# A helical minibinder against a flavin reductase family protein

The target, a flavin reductase family protein from Alphaproteobacteria: MTLLGTSADSRDTRQFNARELRAAFGHFPTGVCVITGMQPDGTPFGLTVSSFQTLSLDPALILYSVRRGAASLDFLSRRACFAVNILQAGQDWIARQFASHCRDRFASVAWQASRRGNPLLHDALARFECSVWKTYDGGDHVIVIGQINDIDGLQGGKPLIFHRGGFVPVPDLRSSHHPADGAPT

The starting binder, 68 residues long: MTNEERQKIFEKLTDEEAKKYVDELRENADKVLEEHQETGKYSKEAVADAFDAYIFTASRFYGPNMPE

In silico complex, binder last:
């Protein structure tokens, strides 16, 4: 019997209303990524996530989570190769399109297949090509851990930020000395 | 419509009503996107507005992340 996920005495655990949890979680701002890959039948897939996180430098690992019941979960459980495309400011329309259920999520999106076969979105702030390292139970989500095989990225550029259910302006993180003086460097 | 206005609408809904509303927003956003792509009937701004409504409301109903 596994002890993973074993909880302490449940009498100590407060019950939460789901809206309370979701409101509290939304205070944490995130970047926005599109996970891309090539299915065995040759059709590309992509899905927008805001759950990307760095994990380890040795081995080089990242993670993201996917809701149980998402269409991509079956593909991910088969140790697929995939790419993480970190979106920059101005790519909010791409984030919206890969959150849709339209017939062709790749329509009008500039991309190219890598040597490893992964779709790489053009103008992404950074791109990681990964293989599935492990997956873990995350309650109503599955945690996907990817091992990084290749990295590609732009120097400069501003990230796309997601906060409280919407895309928000990027603050100037390089102007910490005199914020009102925001001169370009 | 601002996300502050969307929040006020959402707060008045029961969970059953909110689920139905999210489904309606998703269906509309998908329709607007597809018609923009196929015919140009809707502008890029109309697509953005439809998806901003869906993404905000879904993130408040289903969880903190972008809807999947």
């Amino acid at each position: 019997m596994t002890l993973l996920g074993t909880s302490a005495d449940s009498r100590d655990t407060r019950q939460f209303n789901a809206r309370e949890l979701r409101a509290a979680f939304g205070h944490f701002p995130t970047g926005v990524c599109v996970i891309t890959g090539m299915q065995p039948d040759g059709t590309p897939f992509g899905l927008t996530v805001s759950s990307f996180q760095t994990l380890s430098l040795d081995p080089a690992l990242i993670l993201y989570s996917v809701r149980r019941g998402a269409a991509s979960l079956d593909f991910l459980s088969r140790r697929a190769c995939f790419a993480v495309n970190i979106l920059q400011a101005g790519q909010d329309w791409i984030a919206r399109q890969f959150a849709s259920h339209c017939r062709d999520r790749f329509a009008s999106v500039a991309w190219q297949a890598s040597r490893r076969g992964n779709p790489l979105l053009h103008d992404a702030l950074a791109r990681f090509e990964c293989s599935v390292w492990k997956t873990y139970d995350g309650g109503d989500h599955v945690i996907v851990i990817g091992q990084i095989n290749d990295i590609d990225g732009l120097q400069g550029g501003k990230p796309l930020i997601f906060h409280r259910g919407g895309f928000v302006p990027v603050p100037d993180l390089r102007s910490s000395h005199h914020p009102a003086d925001g001169a370009p460097t | 419509m601002t996300n502050e206005e969307r929040q006020k609408i959402f707060e008045k809904l029961t969970d059953e009503e909110a689920k139905k509303y999210v489904d309606e927003l998703r269906e509309n956003a998908d329709k607007v996107l597809e018609e923009h792509q196929e015919t140009g009937k809707y502008s890029k701004e109309a697509v953005a507005d439809a998806f901003d409504a869906y993404i905000f409301t879904a993130s408040r109903f289903y969880g903190p992340n972008m809807p999947e």

Binder helix 1 and the residues after it lay against target R19, helix 2 ran along target Q97 and H101–R103, and helix 3 crossed target R96. The binder's tail reached a patch formed by target T48, S50, F162 and F167, ending at R67. All structures and effects on binding were calculated, not measured.

## The tail and helix 3

The first design combined M66F and E68Q, and predicted affinity rose. Binder F66 kept methionine's backbone hydrogen bond to target S50 and its contacts with T48, F162 and F167, while also reaching A95 and A99. An aromatic ring plausibly filled this largely nonpolar patch better. Binder Q68 preserved the hydrogen bonds to target R67. This design became the parent sequence.

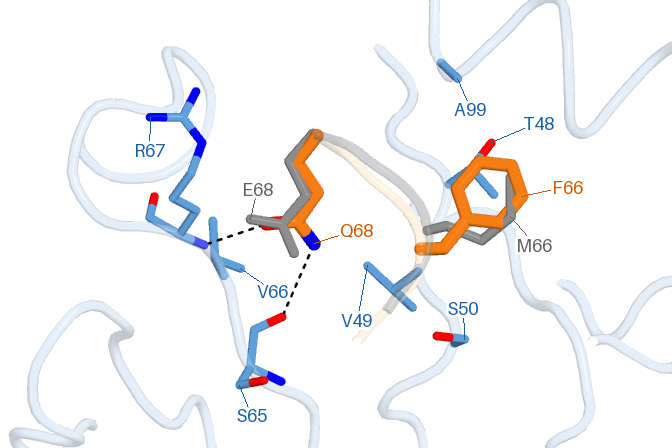
M66F and E68Q near target T48, S50, R67 and A99, with old side chains gray, new ones orange and target residues blue. In every panel, a dashed line is a polar contact in that particular model; a bond that most other predictions lack is treated as absent in the text.

A48N, F51W and Y62W together were strongly disfavored by the calculation. Binder N48 gained a hydrogen bond to target R96, W51 added contact with A99, and position 62 still only grazed R22. Binder I55, however, lost touch with target R96. The larger side chains may have shifted helix 3, and the parent sequence was kept.

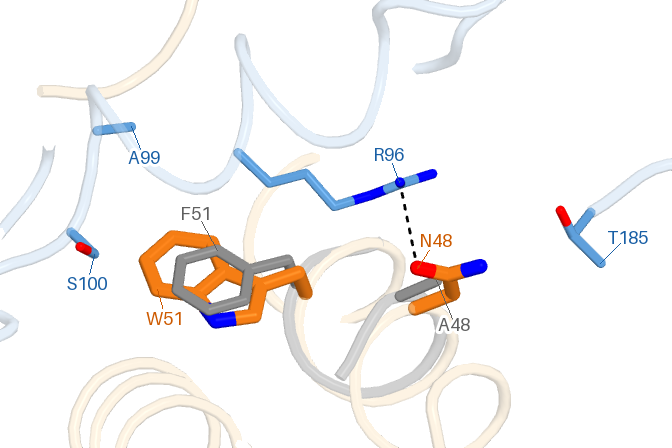
F51W and A48N beside target R96, A99 and S100.

With E38Q, F51N and I55V, predicted affinity fell sharply, and the binder could not be placed reliably. Binder F51 and I55 had both leaned on target R96, whereas E38 had only brushed R103. Losing nonpolar surface from helix 3 was a possible cause, though the mutations could not be separated.

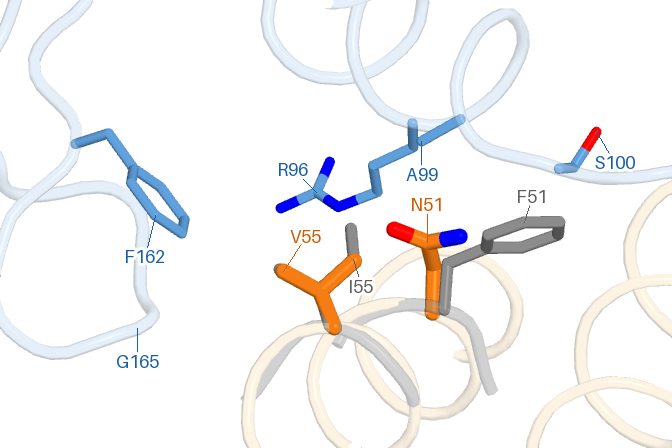
I55V and F51N near target R96, S100 and F162.

Adding hydroxyls through F61Y and F66Y lowered predicted affinity. Binder position 61 kept its backbone bond to target R22. Y66 retained the ring's contacts and added hydrogen bonds to the backbone of target A95 and R96, but binder Q68 lost its backbone bond to target R67. The new bonds may not have repaid the cost of burying a polar group.

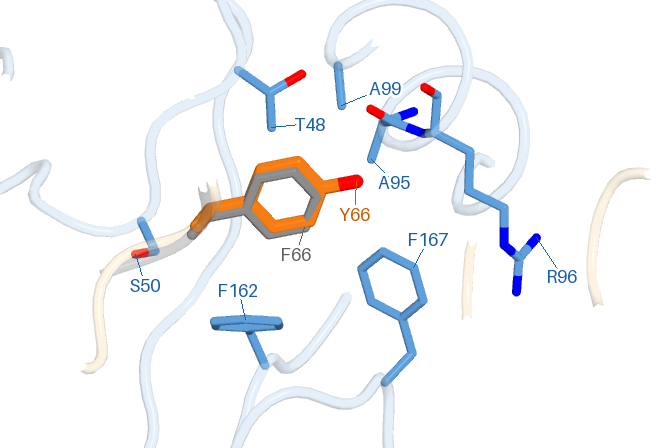
F66Y among target T48, A95, R96, F162 and F167.

The calculation heavily disfavored E11D, I55M and F66W. Binder W66 gave up phenylalanine's contacts and merely skimmed target F162, suggesting that the indole did not fit. M55 exchanged target R96 and F162 for F167, and Q68 again lost its backbone bond. Position 11 stayed marginal to target R19.

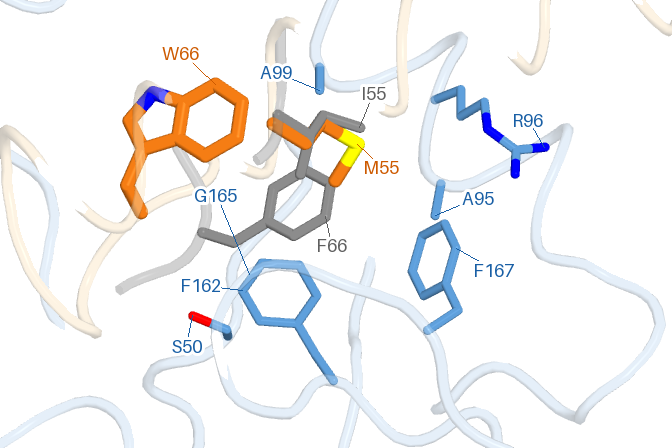
F66W and I55M near target R96, A99, F162 and F167.

## Helix 2 and its neighbors

D15F with L33G produced a large fall in predicted affinity. Binder D15 had formed a salt bridge with target R19, and L33 had rested against Q97 and C102. Neither replacement made lasting contact. Either loss could have mattered, and glycine may also have destabilized the helix.

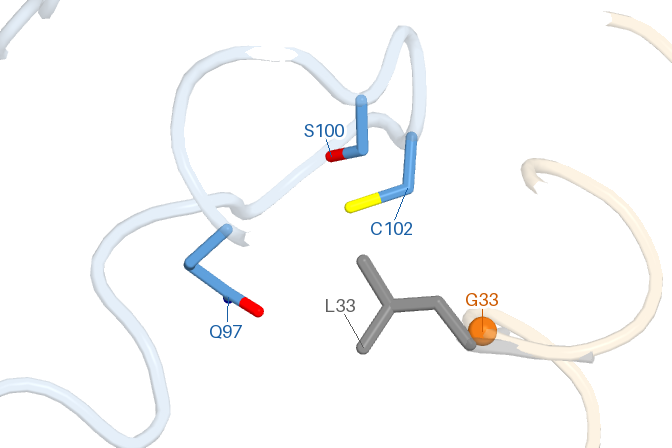
L33G opposite target Q97, S100 and C102.

On its own, A48V was disfavored by the calculation. Valine kept the contact with target R96 and added W93, which binder H36, K44 and V47 now touched too. Yet binder I55 separated from target R96, as it had in the A48N design. A larger residue here may have nudged helix 3 out of position.

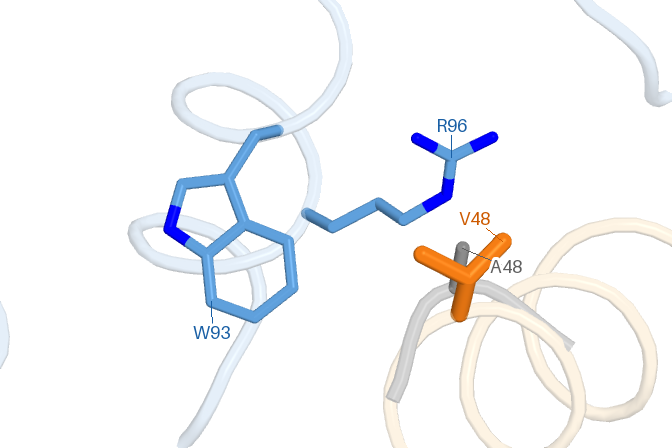
A48V beside target W93 and R96.

Predicted affinity rose with F10Y, E34D and F51L. Binder E34 had touched target C102; the shorter D34 also formed a salt bridge with R103 and a hydrogen bond to its backbone, so it seemed to position the charge better. Y10 gained a backbone bond to target R19, while L51 kept R96 but released S100. Elsewhere, binder Q37 bonded to the backbone of target D104, and Q68 lost its backbone bond to R67. No mutation could claim sole credit, and all three entered the parent sequence.

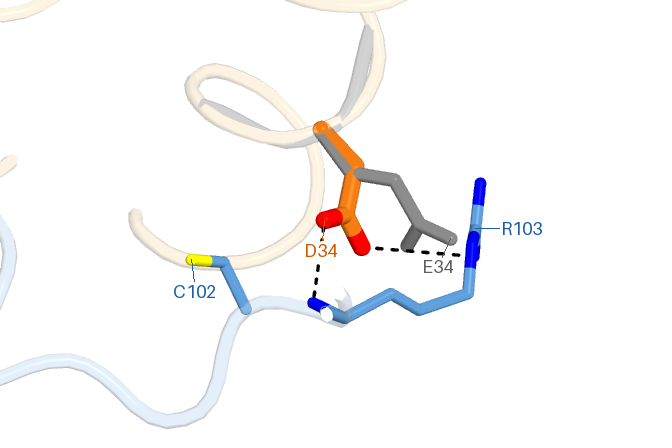
E34D next to target C102 and R103.

L33Y, Q37G and F56M were strongly disfavored, leaving no dependable model of the complex. Binder L33 had lain against target Q97 and C102, Q37 had hydrogen-bonded to Q97 and D104, and F56 had covered R164 and G165. Glycine could not supply Q37's side-chain bonds, and tyrosine may have crowded the space leucine had occupied.

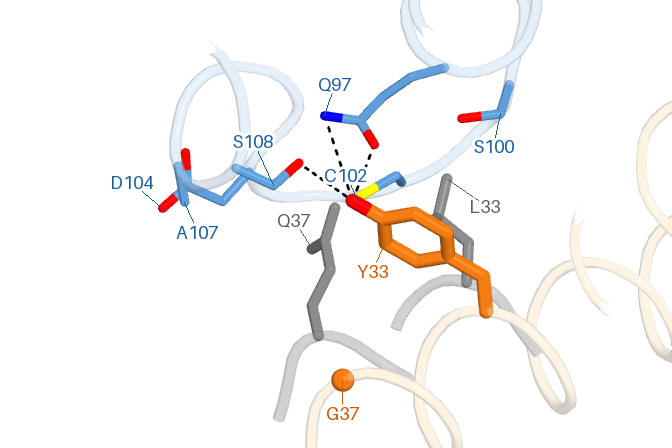
L33Y and Q37G near target Q97, C102, D104 and A107.

Predicted affinity dropped steeply for D15V, A48V and F56P. Binder V15 lost the salt bridge to target R19, V48 traded R96 for W93, and P56 kept only G165. Proline probably distorted helix 3, and A48V had already been disfavored alone.

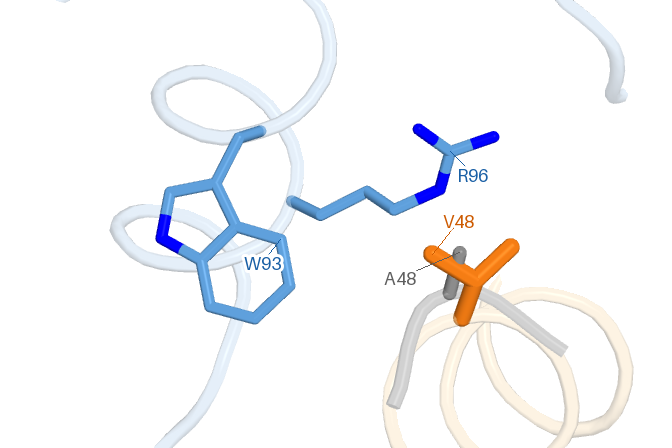
A48V with target W93 and R96.

## The tail and the H101–R103 loop

D30E paired with F66L lowered predicted affinity. The longer binder E30 still touched target H101 but no longer bonded to its backbone. L66 stayed in the nonpolar patch, exchanging target V49 and A99 for V32 and S50. A misplaced carboxylate or the missing ring could explain the fall, which came despite a new bond from binder N65 to target S50.

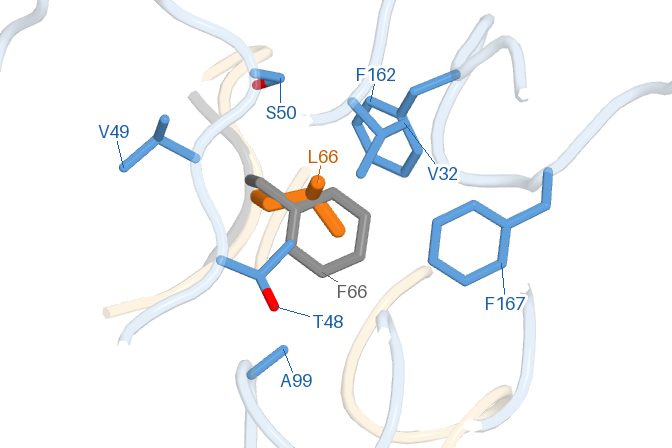
F66L among target V32, T48, A99, F162 and F167.

The reversion Q68E left predicted affinity essentially unchanged, and the parent sequence kept glutamine. Glutamate gave up target L47 but touched R67 and regained a backbone bond to it. This tolerance suggested that M66F had driven the first design's gain.

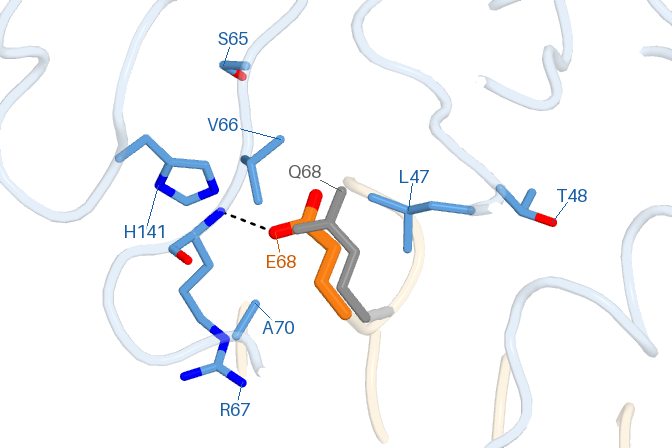
Q68E near target L47, V66 and R67.

When N3E and T14Q accompanied Q68E, predicted affinity fell greatly and the binder's placement became uncertain. Binder N3 had only just reached target G165 and G166, while T14 had bonded to R19 through its backbone. Since Q68E alone was neutral, the other mutations were the likelier cause, although their contacts did not reveal why.

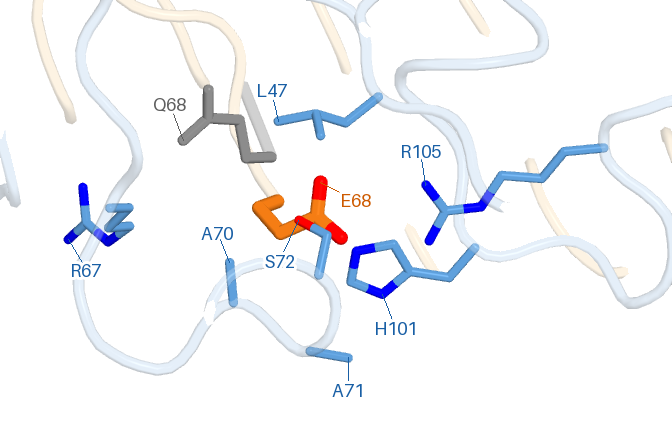
Q68E with target L47, R67, A70 and H101.

K31R, D34E and L51G made little difference to the calculation and were not retained. Binder position 31 stayed clear of the target. E34 lost the salt bridge to target R103 but kept the bond to its backbone, and G51 scarcely reached R96. Binder Q37 also lost its bond to target D104, and A48 left R96. The contacts did not explain this tolerance, which cautioned against treating D34 or L51 as essential.

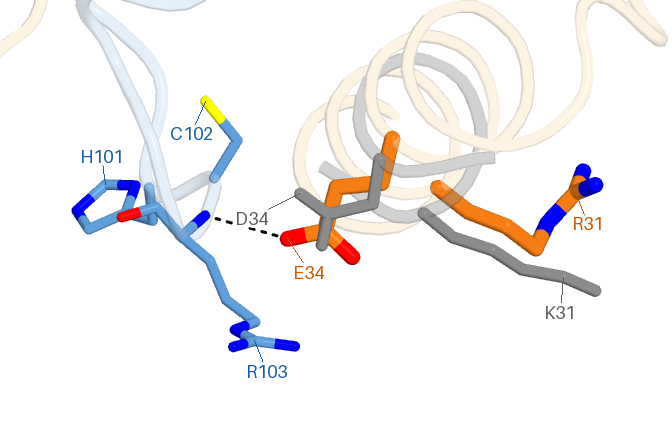
D34E and K31R near target H101, C102 and R103.

P67F raised predicted affinity and was carried forward. Proline had hardly touched target T48 and A99, but binder F67 nestled against T48, V49, S50, A99 and F162. It also formed a backbone-to-backbone hydrogen bond with target R67, perhaps helped by gaining the amide hydrogen that proline lacks. The tail rearranged: binder F66 gave up target T48, A99 and its S50 bond, while binder I55 gained target A99 and F167. The new ring appeared to take over the patch from its neighbor.

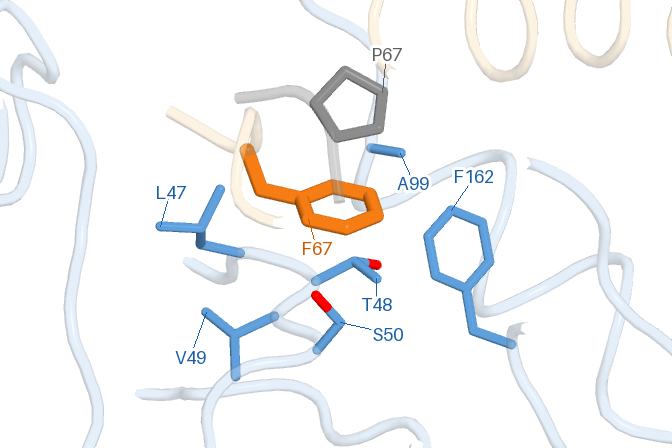
P67F among target T48, V49, S50, A99 and F162.

## What the target asked of a binder

The best design carried F10Y, E34D, F51L, M66F, P67F and E68Q, and was confidently modelled with far higher predicted affinity than the start: MTNEERQKIYEKLTDEEAKKYVDELRENADKVLDEHQETGKYSKEAVADALDAYIFTASRFYGPNFFQ

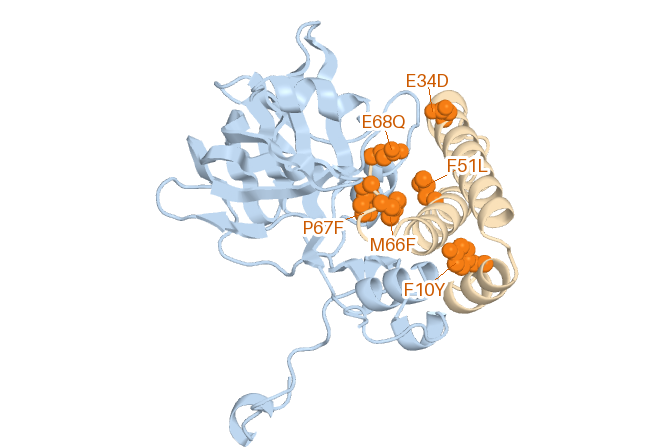
The final complex, with the target pale blue, the binder pale orange and side chains that differ from the start as orange spheres.

The predictions favored a phenylalanine in the target's T48–A99–F162 patch, supplied first by binder position 66 and then by 67, with tail backbone bonds to target S50 and R67. Around target R96, they favored a small residue at binder 48, while the best design kept D52 for a salt bridge and I55 for nonpolar contact.

The favored designs also offered carboxylates to the target: binder D15 to R19, D30 to the H101 backbone and an acid at 34 beside R103. Binder L33 and Q37 lay against target Q97, and F56 against G165. Most of these assignments rested on combined mutations or on contacts alone. Positions 31, 51 and 68 appeared more forgiving.

Designs were disfavored when they enlarged residue 48, put tyrosine, tryptophan or leucine at 66, removed the charge at 15, or placed glycine or proline at 33, 37 or 56. Extra contacts alone did not guarantee higher predicted affinity.